The target is a DUF86 domain-containing protein from Endozoicomonadaceae.

Target sequence: MDDVLLNKMAIIERCLARVDEEYCGHEEELMTNFTRQDAIILNIQRACQACIDMGNRTLALLKSQTVQESREVFDVLAEKKIISAELAHRMKMMVGFRNIAVHEYQRLDINIMKAVIEEHLGDLRFFGKTLLASQLD

Starting minibinder sequence: DLRALFRGASPAERRRWAERFSAVALVRIIRKQGPDTPAGRAAKRLAKDEAVDEVTDEEYDAVFRELQ

Here is the predicted structure of the unmutated complex.
């Protein structure tokens, strides 16, 4: 098992736990608690970056071409059948959300943030688990 | 007792339970115990999400011991 992949998965798991800690039990105050919003956004950003890093590391371990664009890594992984096309699409959407949250903060819709937390953080966890599993044989 | 709760669970409940295991912890169990031990076999199945319903109660007990 590659230690770089394992360390990146540990980052994903910690970041998702931090989001859970800041969101669960605090859903109603989220709109007005900007400190929680910032902590949630930071941890989603870190988890997304760790996913990208895991993807690039996986491609490097397979002696595949490296990619220049963050979202392009998911398409290559799907092309190689390491992840499904549906998961690749969801991962690209999550990176898109991260880019808006970081660079277009004033456009961030709280309802989109809630949907991401409740419905799409599992995609990040599943992606990392899928890449780790690809190294078990 | 988590072991007792698990033993009473249906196959579908066991799969949902399995999804909640830390992937990092499962891989660490495989590296520590080896893939051919009760804990290692179970951790590998859980990490790969393959044949999870074939994991025995003894194997789950071994995984729970390693997680604590």
């Amino acid at each position: 098992m590659d230690d770089v992949l394992l360390n990146k998965m540990a980052i994903i798991e910690r970041c998702l736990a931090r989001v859970d800690e800041e969101y669960c039990g605090h859903e109603e105050e989220l709109m007005t608690n900007f400190t929680r919003q910032d902590a949630i956004i930071l941890n989603i950003q870190r988890a997304c970056q760790a996913c990208i890093d895991m993807g690039n590391r996986t491609l490097a371990l397979l002696k595949s071409q490296t990619v220049q664009e963050s979202r392009e890594v998911f398409d290559v992984l799907a092309e190689k059948k390491i992840i499904s096309a549906e998961l690749a699409h969801r991962m690209k959407m999550m990176v898109g959300f991260r880019n808006i949250a970081v660079h277009e903060y004033q456009r961030l819709d709280i309802n989109i943030m809630k949907a991401v937390i409740e419905e799409h953080l599992g995609d990040l966890r599943f992606f990392g688990k899928t890449l780790l599993a690809s190294q078990l044989d | 007792d988590l072991r007792a709760l698990f033993r009473g669970a249906s196959p579908a409940e066991r799969r949902r339970w399995a999804e909640r295991f830390s992937a990092v912890a499962l891989v660490r169990i495989i590296r520590k115990q080896g893939p051919d031990t009760p804990a290692g076999r179970a951790a590998k199945r859980l990490a790969k999400d393959e044949a999870v319903d074939e994991v025995t109660d003894e194997e789950y007990d071994a995984v729970f011991r390693e997680l604590q």

All structures and binding changes described here come from computer prediction, not from laboratory measurement.

The first mutant is A23I+K48R. Binder A23, at the start of helix 3, lies against target M9 and hydrogen-bonds through its backbone to target E13. Binder K48, in helix 4, rests on target A133 and L136 and pairs with D137. With A23I+K48R in place, the target is predicted to be engaged far worse than by the starting design, which remains the running best. R48 keeps the lysine's contacts and I23 reaches target K129 and L132, but binder V24 loses its backbone hydrogen bond to E13. The branched isoleucine may shift the start of the helix.

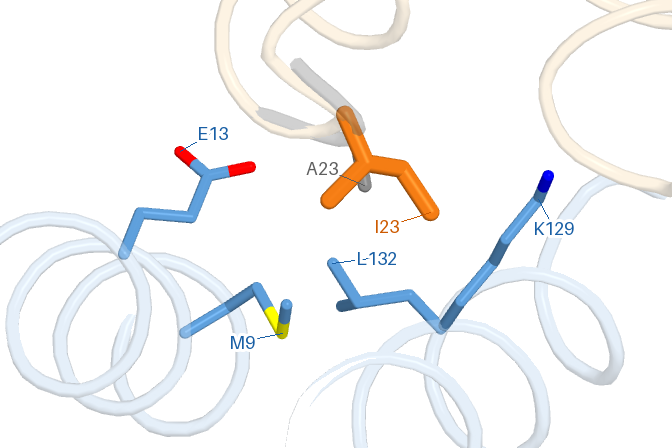
A23I beside target M9, E13, K129 and L132, with the old side chain gray, the new one orange and target residues blue. The close-ups each come from a single predicted structure, whose polar contacts are dashed; the text goes by what most predictions agree on, which may be fewer bonds.

S22K+A23R+R31H+A47L alters A23 again, along with S22, which hydrogen-bonds to target E13, R31, which forms a salt bridge with target D3, and A47, which grazes target K129, A133 and L136. These mutations are predicted to disfavor binding strongly. No reliable pose emerges, so the cause is uncertain, though a mostly neutral histidine would be a poor partner for D3.

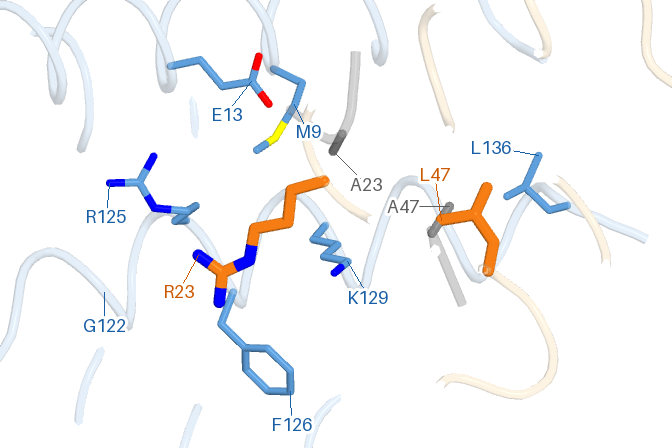
A23R and A47L, overlaid on the earlier pose, near target M9, E13, R125, K129 and L136.

In A18M+A23F+V24L+L46F, every mutated side chain grows. Besides A23, the mutations affect V24, which nestles among target L6, M9, A10 and E13, L46, whose backbone bonds to target K129, and A18, which only brushes that lysine. The mutant's predicted affinity sinks far below the running best. Its placement is uncertain, and crowding around positions 23 and 24 is one possible explanation.

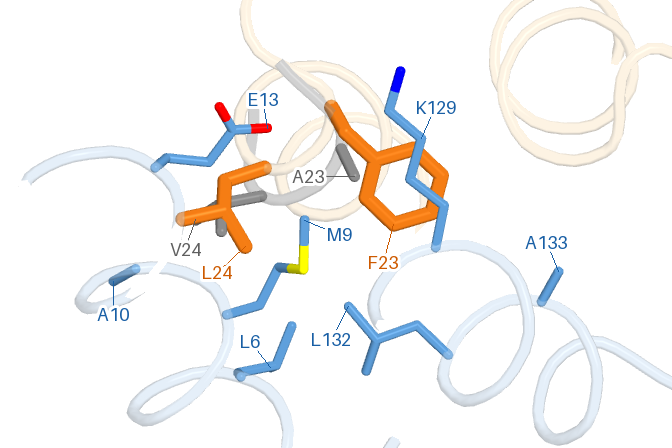
V24L and A23F with target L6, M9, A10, E13, K129 and L132.

I30Y+L46A replaces an isoleucine that leans on target L136 and the leucine whose backbone meets target K129. Against the running best, this mutant loses heavily on predicted affinity and has no dependable pose. Alanine could make the same backbone bond, so the fault may lie in the tyrosine's bulk or in lost leucine packing within the binder.

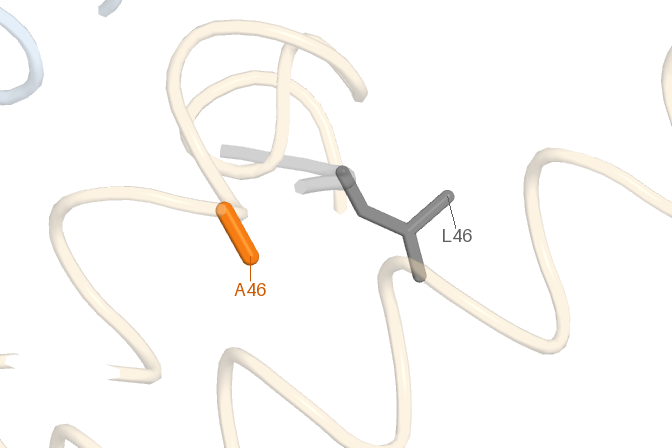
L46A, overlaid on the earlier pose, with no target residue near enough to draw.

A23P+A47V changes the alanine beside target M9 and E13 and the alanine at the margin of target K129, A133 and L136. With both mutations in place, the target is predicted to be engaged better, and the mutant becomes the running best. Proline has no amide hydrogen to offer E13, but its ring fits against target M9, R125 and K129, and it is well suited to the first turn of a helix. V47 settles onto A133 and L136, while binder K48 gains a hydrogen bond to the A133 backbone. Closer nonpolar packing probably helps, although the credit cannot be divided between the mutations.

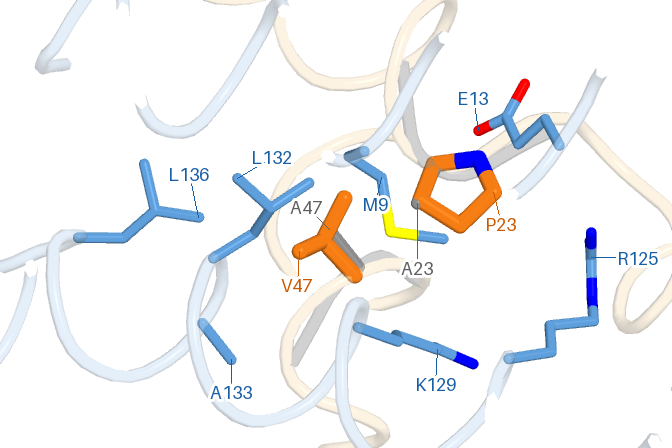
A23P and A47V with target M9, E13, R125, K129, A133 and L136.

R20F+D49G acts at the periphery, where binder R20 skims target R125 and the loop residue D49 has no steady partner. The pair is predicted to disfavor binding. F20 hardly meets R125 and G49 makes no lasting contact, so the contacts leave the loss unexplained.

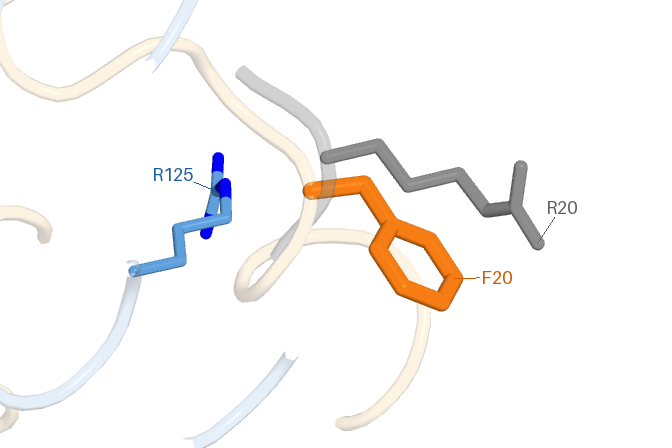
R20F near target R125.

S22E+P23D replaces the serine bonded to target E13 and the proline lying on target M9, R125 and K129. The mutant's predicted affinity falls far below the running best. D23 forms a salt bridge with K129 and a backbone bond to E13, but both new carboxylates sit close to that glutamate, and binder V24 loses its bond to it. Repulsion between like charges probably outweighs the new ion pair.

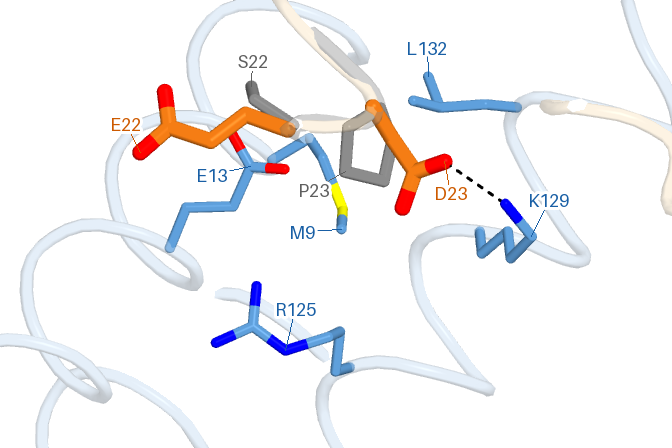
P23D and S22E with target M9, E13, R125 and K129.

P23Y+V24H+R31K+K44Y changes the proline and valine flanking target M9, the arginine paired with target D3, and a lysine that grazes target L136 and D137. Against the running best, the mutant loses by a wide margin on predicted affinity. No trustworthy pose is found, though a polar histidine ring seems ill suited to the largely nonpolar site V24 occupies.

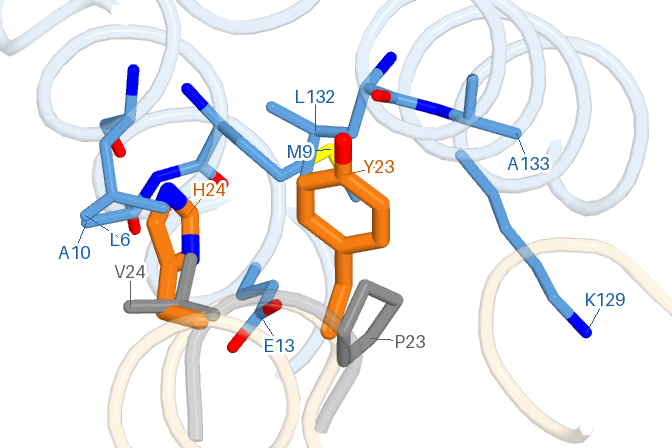
P23Y and V24H, overlaid on the earlier pose, near target L6, M9, A10, E13 and K129.

In E19D+F21Q+V27F+I30V, the first two positions bond through their backbones to target R125, while V27 covers target M1 and L6 and I30 covers target L136. With these mutations in place, the target is predicted to be engaged worse than by the running best. The backbone bonds survive and F27 extends to target L132, Q135 and L136, but the shorter V30 nearly lets go of L136. That gap, or an awkward fit of the rigid ring, may offset the added reach.

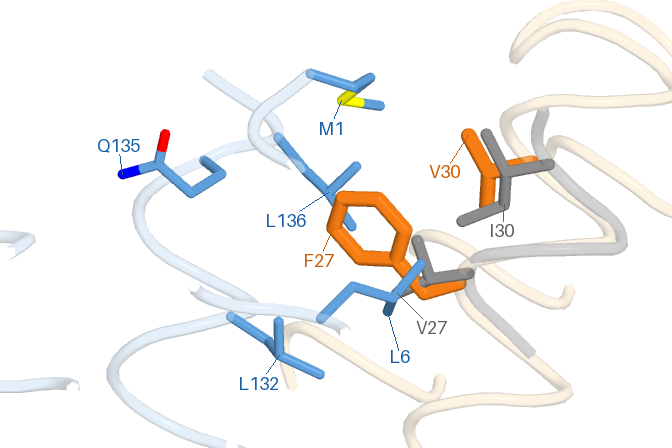
V27F and I30V with target M1, L6, L132, Q135 and L136.

P23K+V27Y+R28E+L46Y alters the proline on target M9, the valine on target M1 and L6, an arginine just brushing L6, and the leucine at target K129. The combination is predicted to disfavor binding greatly, and no convincing pose results. One suspect is K23, which would bring positive charge near target R125 and K129.

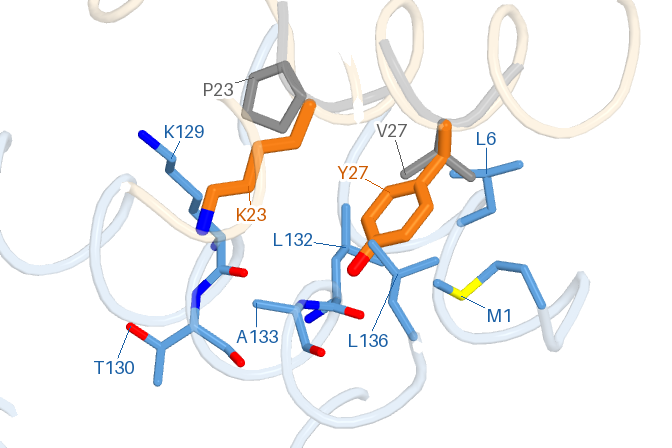
P23K and V27Y, overlaid on the earlier pose, near target M1, L6, K129, L132 and L136.

W17N+E19N+V27M+R65E includes two positions, 17 and 65, with no steady target contact. E19 offers its backbone to target R125, and V27 touches target M1 and L6. The mutant's predicted affinity rises above the running best, and all four mutations are carried forward. N19 keeps the backbone bond, while M27 spans target M1, L6, L132 and L136. Binder R31 now rests on M1, and binder K48 and D49 pair with target D137 and K129, although V24 draws away from L6 and V47 from A133 and L136. Flexible methionine plausibly molds to this hydrophobic patch, but its contribution is not isolated.

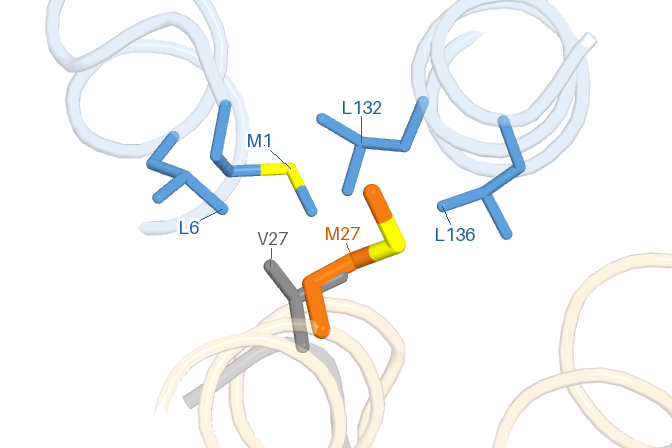
V27M with target M1, L6, L132 and L136.

R31K+D49N makes two conservative changes. Binder R31 lies on target M1, hydrogen-bonds to its backbone and pairs with D3, while binder D49 pairs with target K129. Against the running best, the mutant loses on predicted affinity. K31 keeps the packing and the salt bridge but not the hydrogen bond, and neutral N49 releases K129, which bonds to binder N19 instead. Arginine's broader bonding capacity, aspartate's charge or both appear to matter.

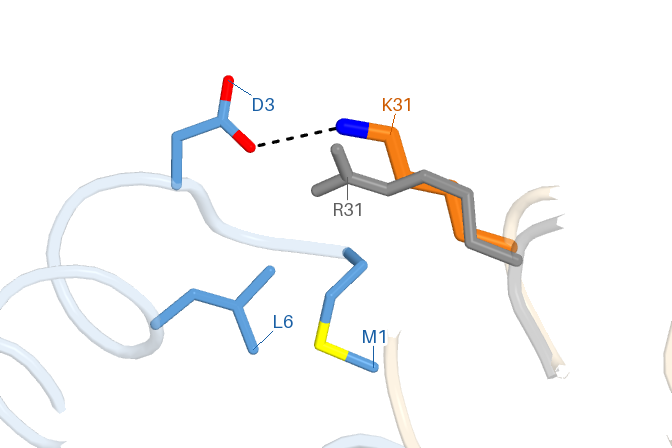
R31K with target M1, D3 and L6.

N19H+L46M+V47A+K48E affects the positions whose backbones bond to target R125 and K129, the lightly engaged V47, and the lysine on target L136 and D137. With these mutations in place, the target is predicted to be engaged far worse. The pose is unreliable, but E48 would be expected to turn attraction to D137 into repulsion.

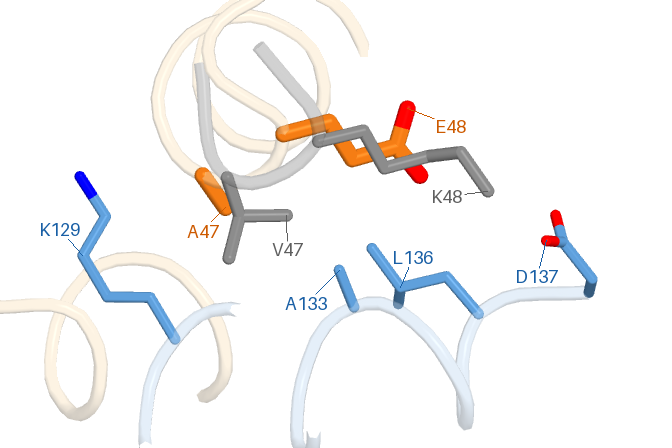
K48E and V47A with target K129, A133, L136 and D137.

N19S+F21M+R31Y+L46Q changes the residues that present backbone to target R125 and K129, together with the arginine at target M1 and D3. These mutations are predicted to disfavor binding sharply, leaving no well-defined pose. Tyrosine cannot form the salt bridge with D3, which may be part of the reason.

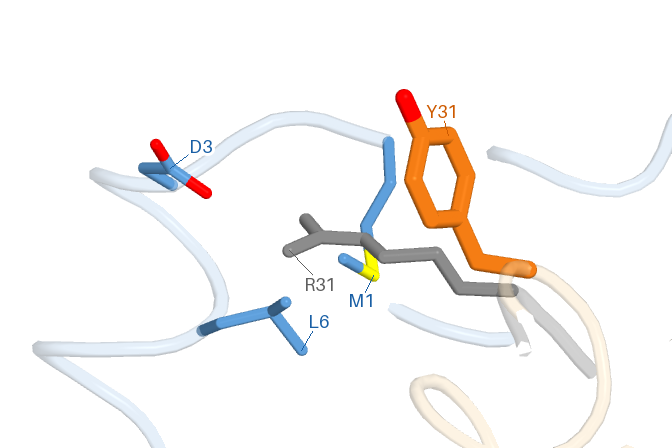
R31Y with target M1, D3 and L6.

R20G+P23Q+M27V+V47A replaces the marginal R20 and V47, the proline on target M9, R125 and K129, and the methionine reaching from target M1 to L136. The mutant's predicted affinity drops far below the running best. Q23 makes a backbone bond to target E13 but leaves R125, and V27 falls short of L132 and L136. Binder R31 also slips off M1, and binder D49 parts from K129. The recovered hydrogen bond seems not to repay these losses.

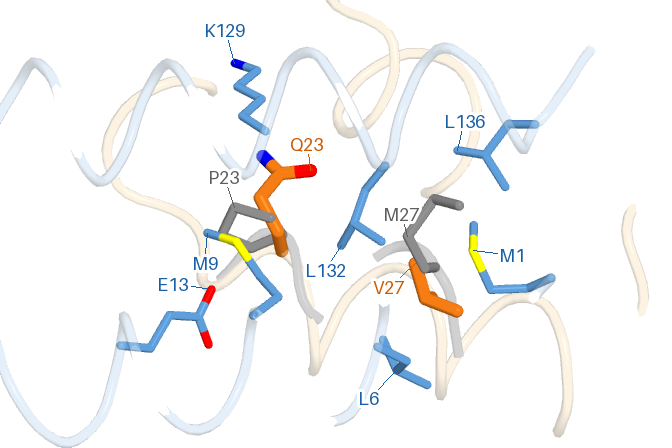
P23Q and M27V with target M1, L6, M9, E13, K129, L132 and L136.

N19D+P23W+M27K+L46W alters the same proline and methionine, plus the backbone partners of target R125 and K129. Against the running best, it loses badly on predicted affinity. With no credible pose, the reasons are speculative: lysine would place a charge in the hydrophobic patch, and the tryptophans may not fit.

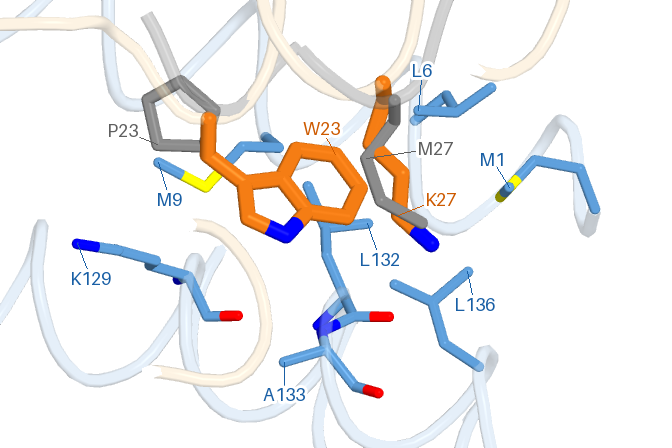
P23W and M27K, overlaid on the earlier pose, near target M1, L6, M9, K129, L132 and L136.

N19M+R20K+P23Y+K48M changes two residues beside target R125, the proline on target M9, R125 and K129, and the lysine paired with target D137. With these mutations in place, the target is predicted to be engaged worse. Y23 retains the proline's packing partners and hydrogen-bonds to E13 and R125, so a large ring can be accommodated here. M48 and V47 rest on target A133 and L136, but the salt bridges from binder positions 48 and 49 disappear, which may account for the decline.

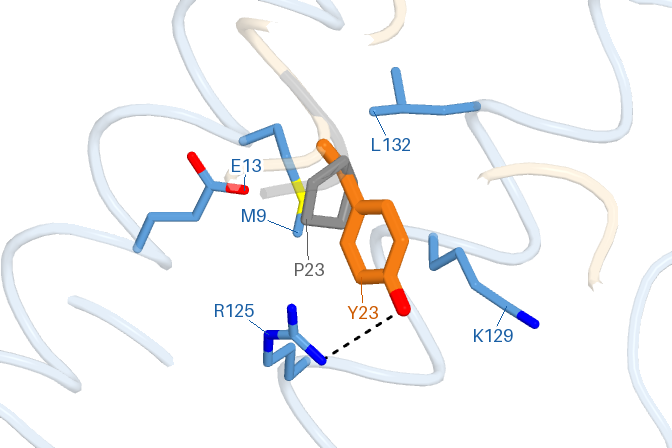
P23Y with target M9, E13, R125 and K129.

The best design overall is W17N+E19N+A23P+V27M+A47V+R65E. It has a confidently modelled interface and is predicted to bind far better than the starting design.

Final sequence: DLRALFRGASPAERRRNANRFSPVALMRIIRKQGPDTPAGRAAKRLVKDEAVDEVTDEEYDAVFEELQ

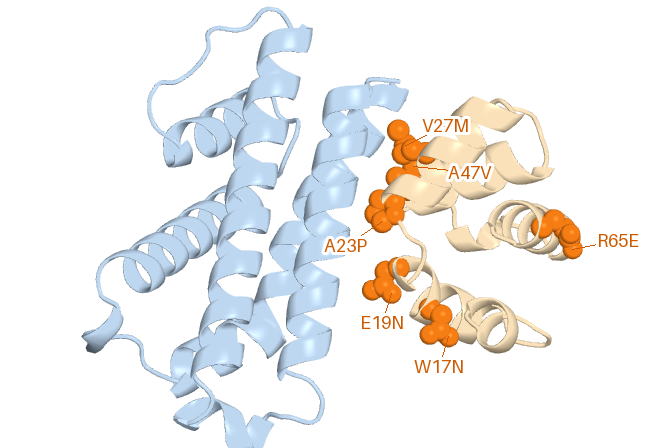
The final complex, with the target pale blue, the binder pale orange and the side chains that differ from the start as orange spheres.

Against this target, the predictions favor a nonpolar face on binder helix 3, bordered by complementary charges. Compact P23 and V24 sit around target M9, flexible M27 spans target M1, L6, L132 and L136, and I30 rests on L136. Binder S22 and the V24 backbone satisfy target E13, while backbone groups at binder positions 19, 21 and 46 hold target R125 and K129. At the edges, the favored pairings are binder R31 with target D3, K48 with D137, and D49 with K129.

The predictions argue against acids near target E13 or D137, charge at binder position 27, and giving up the peripheral salt bridges. Mutants that replace V24, I30 or L46 also all fare worse. Because every mutation is tested alongside others, these preferences are inferences from combinations.